# Antibody Fv variants against a cold shock protein

The target was the transcriptional regulator cold shock DNA-binding protein from Alphaproteobacteria.

Target sequence: METIQDNNRQDENSLTGIVKWFNPGKGYGFIAPDQGGNDIFVHISAVQHAGLRKLNEGERVRFALQQREGRVAAIGIERLH

Starting Fv, with heavy (HC) and light (LC) chains each numbered sequentially: VH: QVQLQESGPGLVKPSETLSLTCTVSGFPVSLDDLHWVRQAPGKGLEWLGVIHPSGNTFYNTPFTSRLTISVDTSKNQFSLKLSSVTAADTAVYYCARLDIFGDWHWGQGTLVTVSS VL: EIVLTQSPDFQSVTPKEKVTITCRASQSVGYIMHWYQQKPDQSPKLLIKHADILISGIPSRFSGSGSGTDFTLTINSLEAEDAATYYCQQTSYTSSTFGQGTKLEIK

Folding the sequences together gives this model.
């Protein structure tokens, strides 16, 4: 499926992956990035900022990384189909 | 290292508006949940409200008619306005930030006294 | 509104003893419960987030447990520097509340 324009979805910090697990009662989870490497932490606040209540194990997402003081977390989460 | 700093008048007259600003350094103010909390002398912590990155605000029920929380991204600040103050509003006021790792970060607090 | 009730309000304890402070929520908060230490004239200091996650730099004698409505902060071997007031906090998208506090003193 072609996008509206060739760079309208091209975000240099935009990544894709699979939700490895997310526990809404715990308030966090992890995303396994498609490029490999360590699982990416996601806090429920970032999920809520995206307008979602939770993530489901196995669902595909697009996200960006936010890095602070050697820690990294997922932000800008979008569900993919 | 200080990442949040409250500022504003230490003395406010009854019936006037208490106005405080929190300056955030090291991080864009728009990234995190931004809270105000207060503590009356000798009392516990009282949550006042939050503004989310979306601009959505939520206030503790007793304050919904008097409280405004706002953000100024150009100055990397967020602010508290509490109208119609009385002596009961005398407290140390804290700004606080909930980051995307689930950590809470607090300013040092500023005492505001409501007195004639 | 979610009300948090701590027990006890005050406790005088001997160094090296185990201290337990409880926090009960009026409705379930899952694991979204945090614990703070506050000393006079200081900001609250986060000890535990999400019921049982110890904050980096906090001594391992502190631990948290619980879920739903009943939560516990434990200090396994109290030290003199642990004299302070302790607060629990819940947070949701629309609100946050604190317990009334538990003051610990050293005998």
């Amino acid at each position: 499926m072609e996008t509206i324009q060739d760079n309208n979805r091209q975000d240099e910090n935009s990544l894709t992956g699979i939700v490895k697990w997310f526990n809404p009662g715990k308030g966090y989870g992890f995303i396994a990035p498609d490029q490999g490497g360590n699982d990416i932490f996601v806090h429920i606040s970032a999920v809520q900022h995206a307008g979602l209540r939770k993530l489901n194990e196995g669902e595909r997402v697009r996200f960006a990384l936010q890095q602070r003081e050697g820690r990294v977390a997922a932000i800008g989460i979008e569900r993919l189909h | 290292q200080v990442q949040l700093q409250e500022s504003g008048p230490g003395l406010v007259k009854p019936s006037e508006t208490l106005s405080l600003t929190c300056t955030v350094s090291g991080f864009p103010v728009s990234l995190d949940d931004l809270h105000w909390v207060r503590q009356a002398p000798g009392k516990g912590l009282e949550w006042l409200g939050v503004i989310h990155p979306s601009g959505n605000t939520f206030y503790n029920t007793p304050f919904t008619s008097r409280l405004t929380i706002s953000v100024d991204t150009s100055k990397n600040q967020f602010s508290l306005k509490l109208s119609s103050v009385t002596a009961a509003d005398t407290a140390v006021y804290y700004c606080a930030r909930l980051d995307i790792f689930g950590d809470w970060h607090w300013g040092q607090g500023t005492l505001v006294t409501v007195s004639s | 509104e979610i009300v948090l009730t701590q027990s006890p309000d005050f406790q005088s304890v001997t160094p090296k003893e185990k201290v337990t402070i409880t926090c009960r929520a009026s409705q379930s908060v899952g694991y979204i419960m945090h614990w703070y230490q506050q000393k006079p004239d200081q900001s609250p200091k986060l000890l535990i987030k999400h019921a049982d996650i110890l904050i980096s730099g906090i001594p391992s004698r502190f631990s948290g447990s619980g879920s739903g409505t009943d939560f516990t902060l434990t200090i396994n071997s109290l030290e003199a520097e642990d004299a302070a007031t302790y607060y629990c906090q819940q947070t949701s998208y629309t609100s946050s509340t604190f317990g009334q506090g538990t003051k610990l003193e050293i005998k």

All structures and effects on binding were computed, not measured, and reflect a prediction model's assessment of the interface.

## HC L31→Q / I100→H / F101→Y

In the starting baseline, HC L31 grazed target H49, Q66 and R68. HC I100 packed against target Q66, A73 and I75, and HC F101 against target F41, R68, R71, V72 and A73. The variant was predicted to impair binding severely and had no reliable pose. Added polar groups may have suited this partly hydrophobic patch poorly.

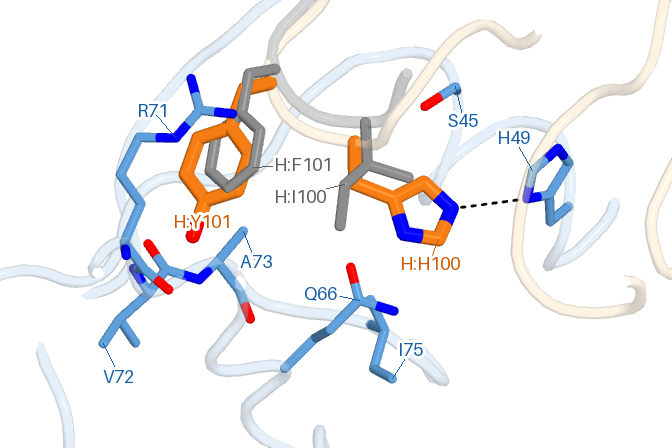
HC I100→H / F101→Y, with old side chains gray, new ones orange, and target residues, including Q66, R71 and A73, blue. Only one of the repeated predictions is pictured each time, with dashes for its possible hydrogen bonds; the text follows the consensus of the predictions, so the two can differ.

## HC D33→Q / HC F101→L / LC Y93→W

HC D33 hydrogen-bonded to target H49, HC F101 occupied the patch around target V72, and LC Y93 rested on target Q48. This variant greatly underperformed in silico and could not be placed confidently. Losing the carboxylate or the phenyl ring could have contributed, as could the bulkier tryptophan.

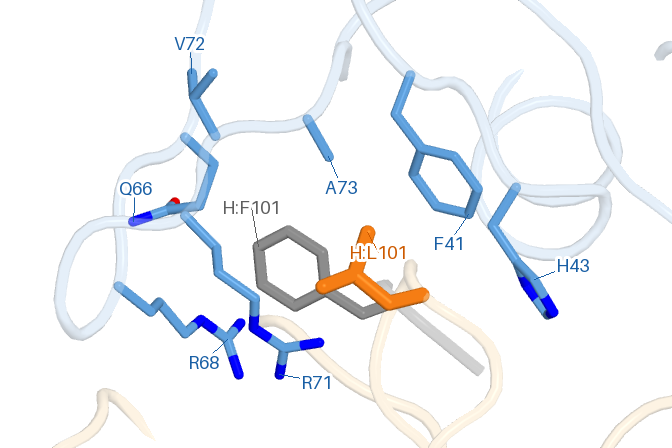
HC F101→L, overlaid on the baseline pose, near target F41, R68 and V72.

## HC G102→Y / LC I53→A / LC Y93→F

HC G102 lightly contacted target H43, while LC I53 and Y93 lay against target Y28 and Q48, respectively. Predicted binding fell sharply, leaving the geometry uncertain. Tyrosine may have crowded the glycine site, and alanine offered less surface to cover target Y28.

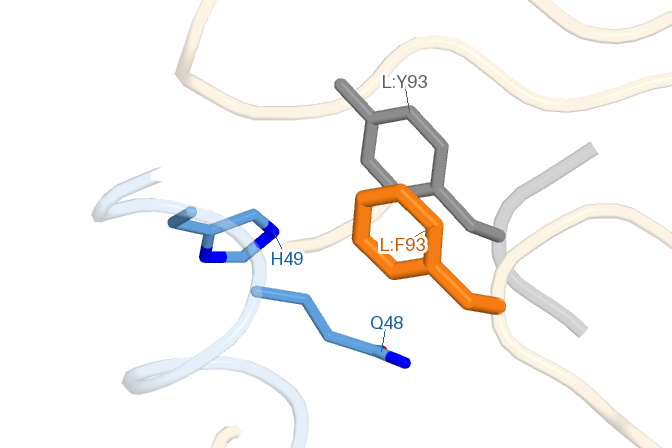
LC Y93→F beside target Q48 and H49.

## HC F27→Y / F101→R / G102→L

HC F27 and F101 both touched target R68, and HC G102 bordered target H43. The substitutions were predicted to impair binding strongly. No dependable pose emerged, but an arginine near target R68 and R71 would plausibly be repelled.

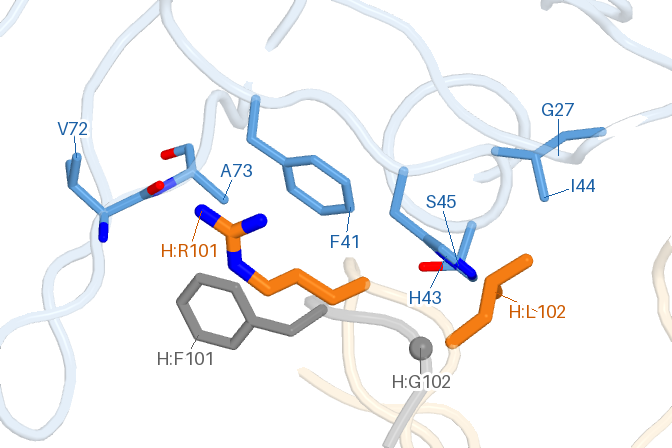
HC F101→R / G102→L, overlaid on the baseline pose, near target F41, H43 and V72.

## HC L31→I / LC Y31→Q / LC H50→S

HC L31 made only marginal contact. LC Y31 packed against target G25 and K26, with a backbone-to-backbone hydrogen bond to G25. LC H50 touched target G27 and hydrogen-bonded to target H43 and the K26 backbone. The variant roughly matched the baseline in silico and was not retained.

HC I31 remained marginal. LC Q31 kept the backbone bond and target K26 packing, whereas LC S50 merely brushed K26. HC D33 gained packing against target H49. Either the histidine's bonds were dispensable or other changes offset their loss.

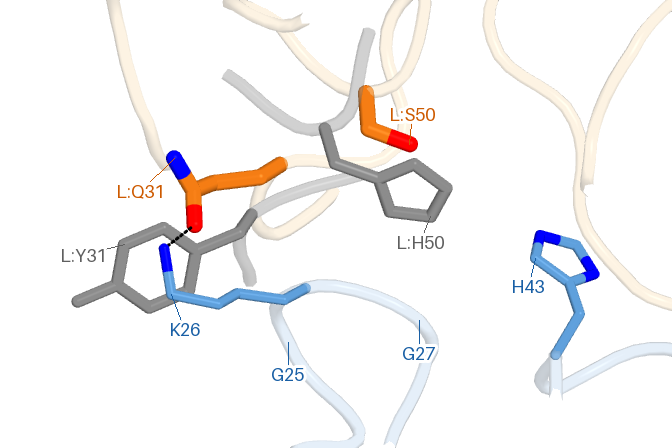
LC Y31→Q / H50→S with target G25, K26, G27 and H43.

## LC Y31→F / I53→E / I55→V

LC Y31 engaged target G25 and K26, LC I53 covered target Y28, and LC I55 had no stable contact. The variant underperformed in silico.

LC F31 preserved the tyrosine's contacts and LC V55 made none, but LC E53 scarcely reached target Y28. LC H50 also lost its hydrogen bonds and its packing against target G27. Glutamate was probably a poorer partner than isoleucine for an aromatic ring.

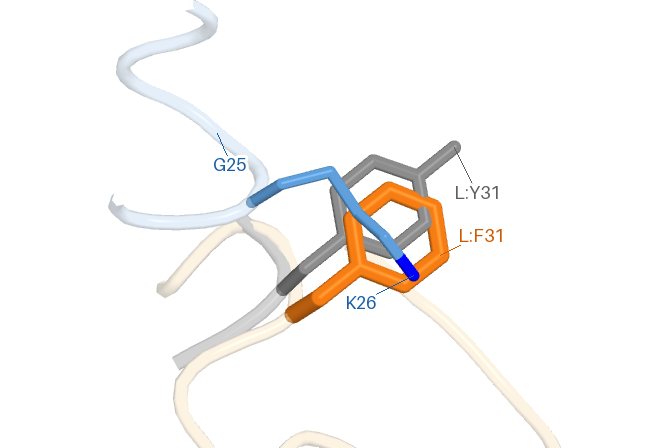
LC Y31→F beside target G25 and K26.

## HC F27→I / R97→H / D99→E

HC F27 leaned on target R68, with the like-charged HC R97 nearby. HC D99 skimmed target H43, S45, R68 and R71. A large loss of binding was predicted, with no trustworthy pose. Any relief of charge repulsion may have been outweighed by altered loop shape or lost aromatic packing.

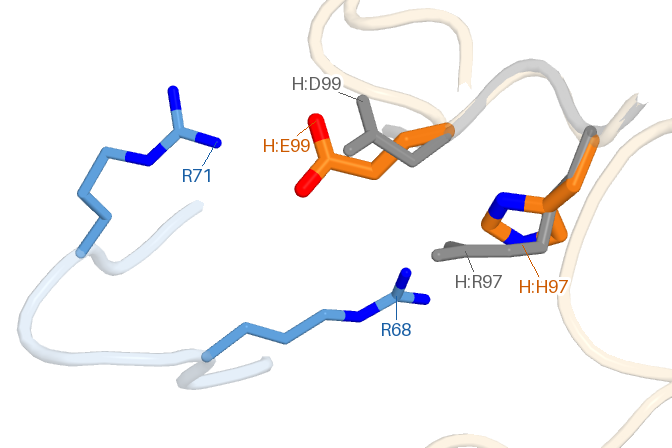
HC R97→H / D99→E, overlaid on the baseline pose, near target R68 and R71.

## HC L34→W / HC N56→S / LC M33→F

None of the original residues contacted the target consistently. The variant was predicted to impair binding, and its placement was uncertain. Contacts did not explain this, although the larger aromatics might have disturbed packing within the Fv.

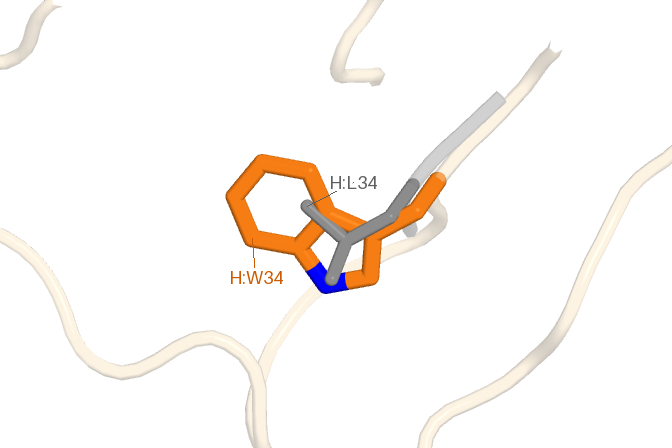
HC L34→W, with no target residue close enough to be drawn.

## HC I100→W / F101→I / D103→E

In CDR-H3, HC I100 and F101 converged on target A73, and HC D103 formed a salt bridge with target R71. The variant fell far below the baseline in silico, without a reliable pose. Because hydrophobic character and charge were broadly conserved, side-chain shape and length probably mattered.

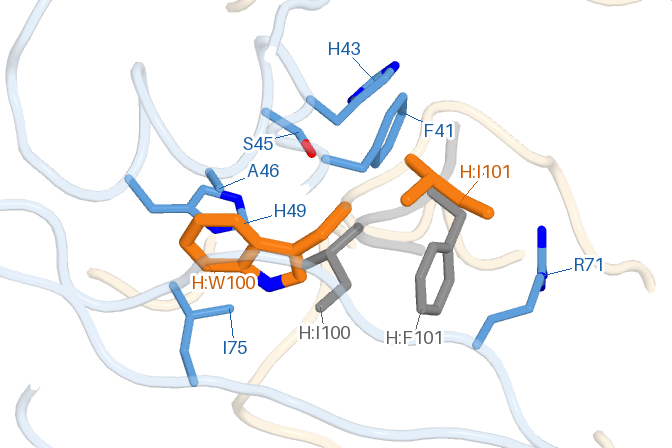
HC I100→W / F101→I, overlaid on the baseline pose, near target F41, H49, R71 and I75.

## LC Y31→F / A51→I / T94→S

LC Y31 contacted target G25 and K26, whereas LC A51 and T94 lacked steady partners. The substitutions were predicted to improve binding, and this variant became the baseline.

LC I51 now packed against target K26, LC I32 against target K26 and G27, and LC H50 against target Y28. LC F31 lost the backbone bond and only grazed target G25, while LC S94 stayed unengaged. Added nonpolar packing around the target lysine likely outweighed the lost bond, although no substitution was tested alone.

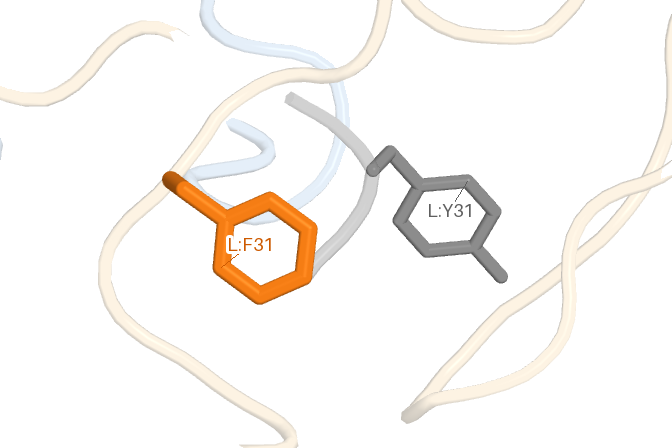
LC Y31→F, with the previous binder overlaid on the new pose and no target residue near enough to draw.

## HC L31→W / I100→Q / G102→L

HC L31 and G102 made glancing contacts, while HC I100 sat against target Q66, A73 and I75. The variant underperformed heavily in silico, and its contacts could not be assigned. As with earlier substitutions here, losing isoleucine's fit or glycine's compactness may have disrupted CDR-H3.

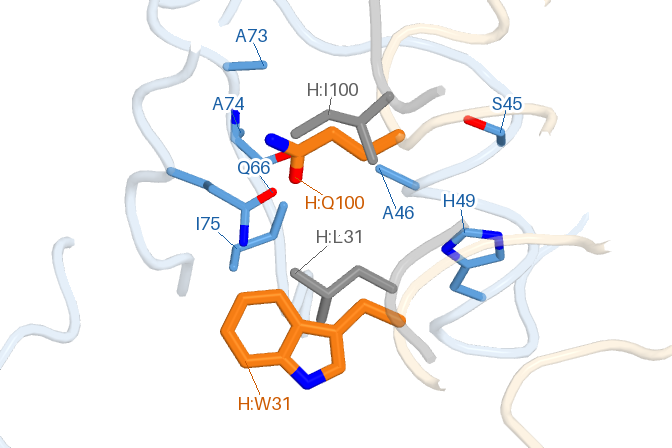
HC L31→W / I100→Q, overlaid on the baseline pose, near target H49, Q66, A73 and I75.

## HC S54→N / LC I32→V / LC I55→V

LC I32 lay across target G25, K26 and G27. Neither HC S54 nor LC I55 had a persistent contact. Predicted binding improved, and all three substitutions entered the baseline.

LC V32 kept only the target K26 packing, HC N54 and LC V55 remained unengaged, and HC F27 gained contact with target E69. These contacts did not clearly explain the gain, though the Fv may have settled differently. With LC Y31→F and I55→V both now present in improved variants, LC I53→E became the likeliest cause of that trio's earlier decline.

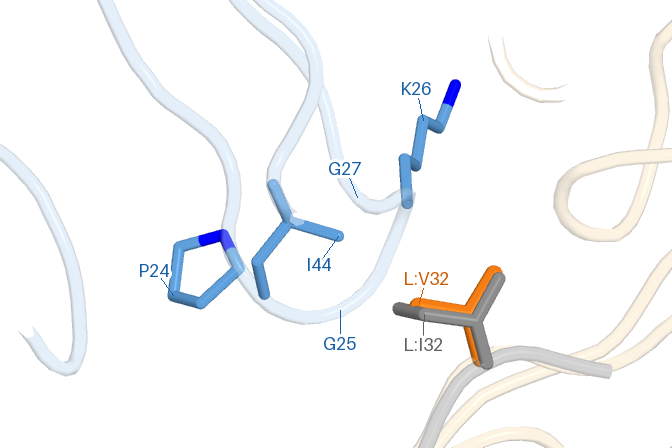
LC I32→V near target G25, K26 and G27.

## HC D33→T / HC D103→I / LC I53→F

HC D33 hydrogen-bonded to target H49, HC D103 paired with target R71, and LC I53 touched target Y28. Severely impaired binding was predicted, and no convincing pose was obtained. Removing the carboxylates was a plausible cause, but could not be separated from the added bulk at LC position 53.

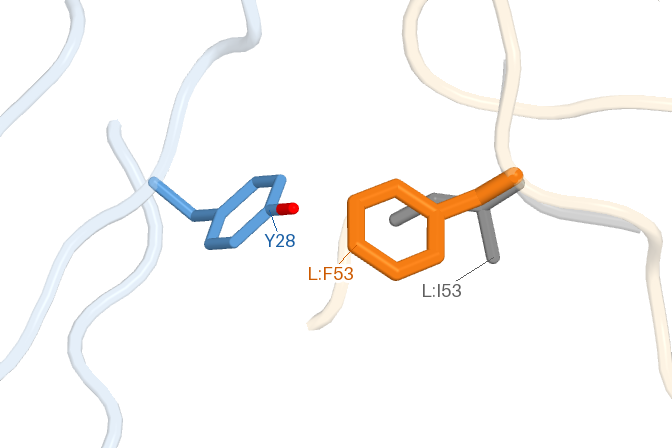
LC I53→F, overlaid on the baseline pose, beside target Y28.

## HC V29→I / HC D32→E / LC V29→E

HC D32 formed a salt bridge with target R68, and neither valine steadily touched the target. This variant outperformed the baseline in silico and replaced it.

HC E32 kept the salt bridge, while HC I29 and LC E29 made no stable contacts. Target R68 gained a hydrogen bond to the HC P28 backbone and packing from HC I100, and HC L31 settled against target Q66. LC H50 lost its bond to the target K26 backbone. The longer acid, perhaps with HC I29, may have fitted CDR-H1 more closely around target R68.

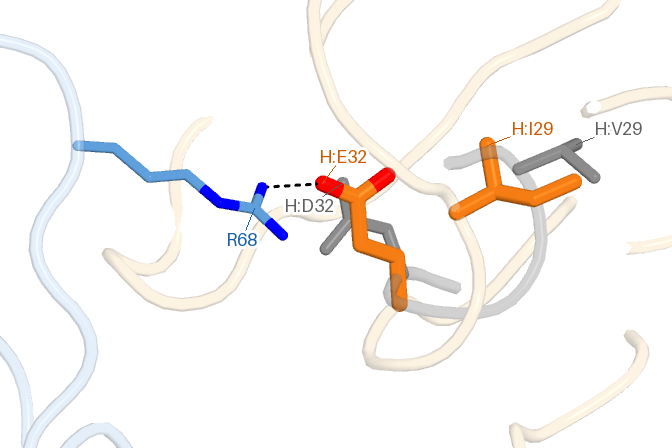
HC V29→I / D32→E with target R68.

## HC R97→D / HC F101→Q / LC V32→E

HC R97 lay near target R68, HC F101 packed against target R68, R71, V72 and A73, and LC V32 touched target K26. In silico, the variant underperformed by a wide margin and lacked a credible pose. Placing acids near basic target residues apparently could not compensate for losing nonpolar packing.

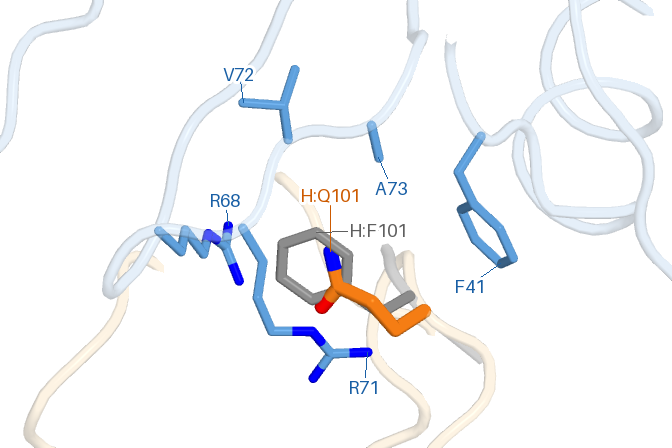
HC F101→Q, overlaid on the baseline pose, near target R68, R71, V72 and A73.

## Overall design and target preferences

The best design combined HC V29→I / D32→E / S54→N with LC V29→E / Y31→F / I32→V / A51→I / I55→V / T94→S. It far outperformed the starting Fv in silico and had a confidently modelled interface.

Final sequences: VH: QVQLQESGPGLVKPSETLSLTCTVSGFPISLEDLHWVRQAPGKGLEWLGVIHPNGNTFYNTPFTSRLTISVDTSKNQFSLKLSSVTAADTAVYYCARLDIFGDWHWGQGTLVTVSS VL: EIVLTQSPDFQSVTPKEKVTITCRASQSEGFVMHWYQQKPDQSPKLLIKHIDILVSGIPSRFSGSGSGTDFTLTINSLEAEDAATYYCQQTSYSSSTFGQGTKLEIK

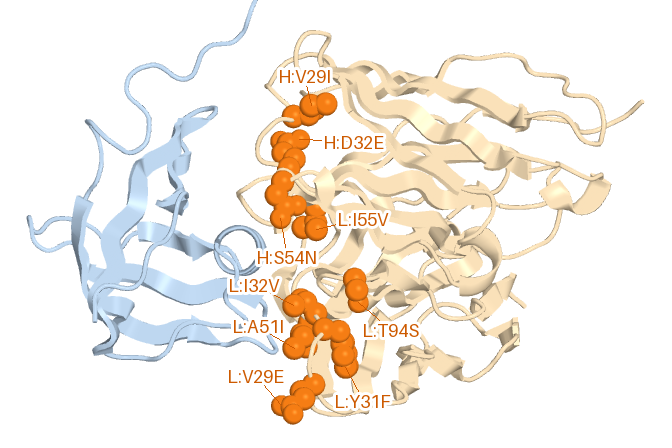
The final complex, with the target pale blue, the binder pale orange, and side chains differing from the start as orange spheres.

The predictions favored a closely fitted CDR-H3, with branched, nonpolar HC I100 against target Q66, R68 and A73, aromatic HC F101 against target R68 and R71–A73, and glycine at HC 102. They also favored acids around this core: HC E32 for target R68, HC D103 for target R71, and HC D33 for target H49. On the light chain, the preferred arrangement placed aliphatic LC V32 and I51 against target K26, which also formed a salt bridge with LC D52, and kept LC I53 against target Y28.

The predictions argued against replacing HC I100 or F101, enlarging HC G102, neutralizing HC D33 or D103, or placing an acid at LC 53. Variants replacing HC R97 also fared poorly, despite its proximity to target R68. Because substitutions were always combined, these assignments remained inferences. Every predicted gain left CDR-H3 intact and adjusted the surrounding loops.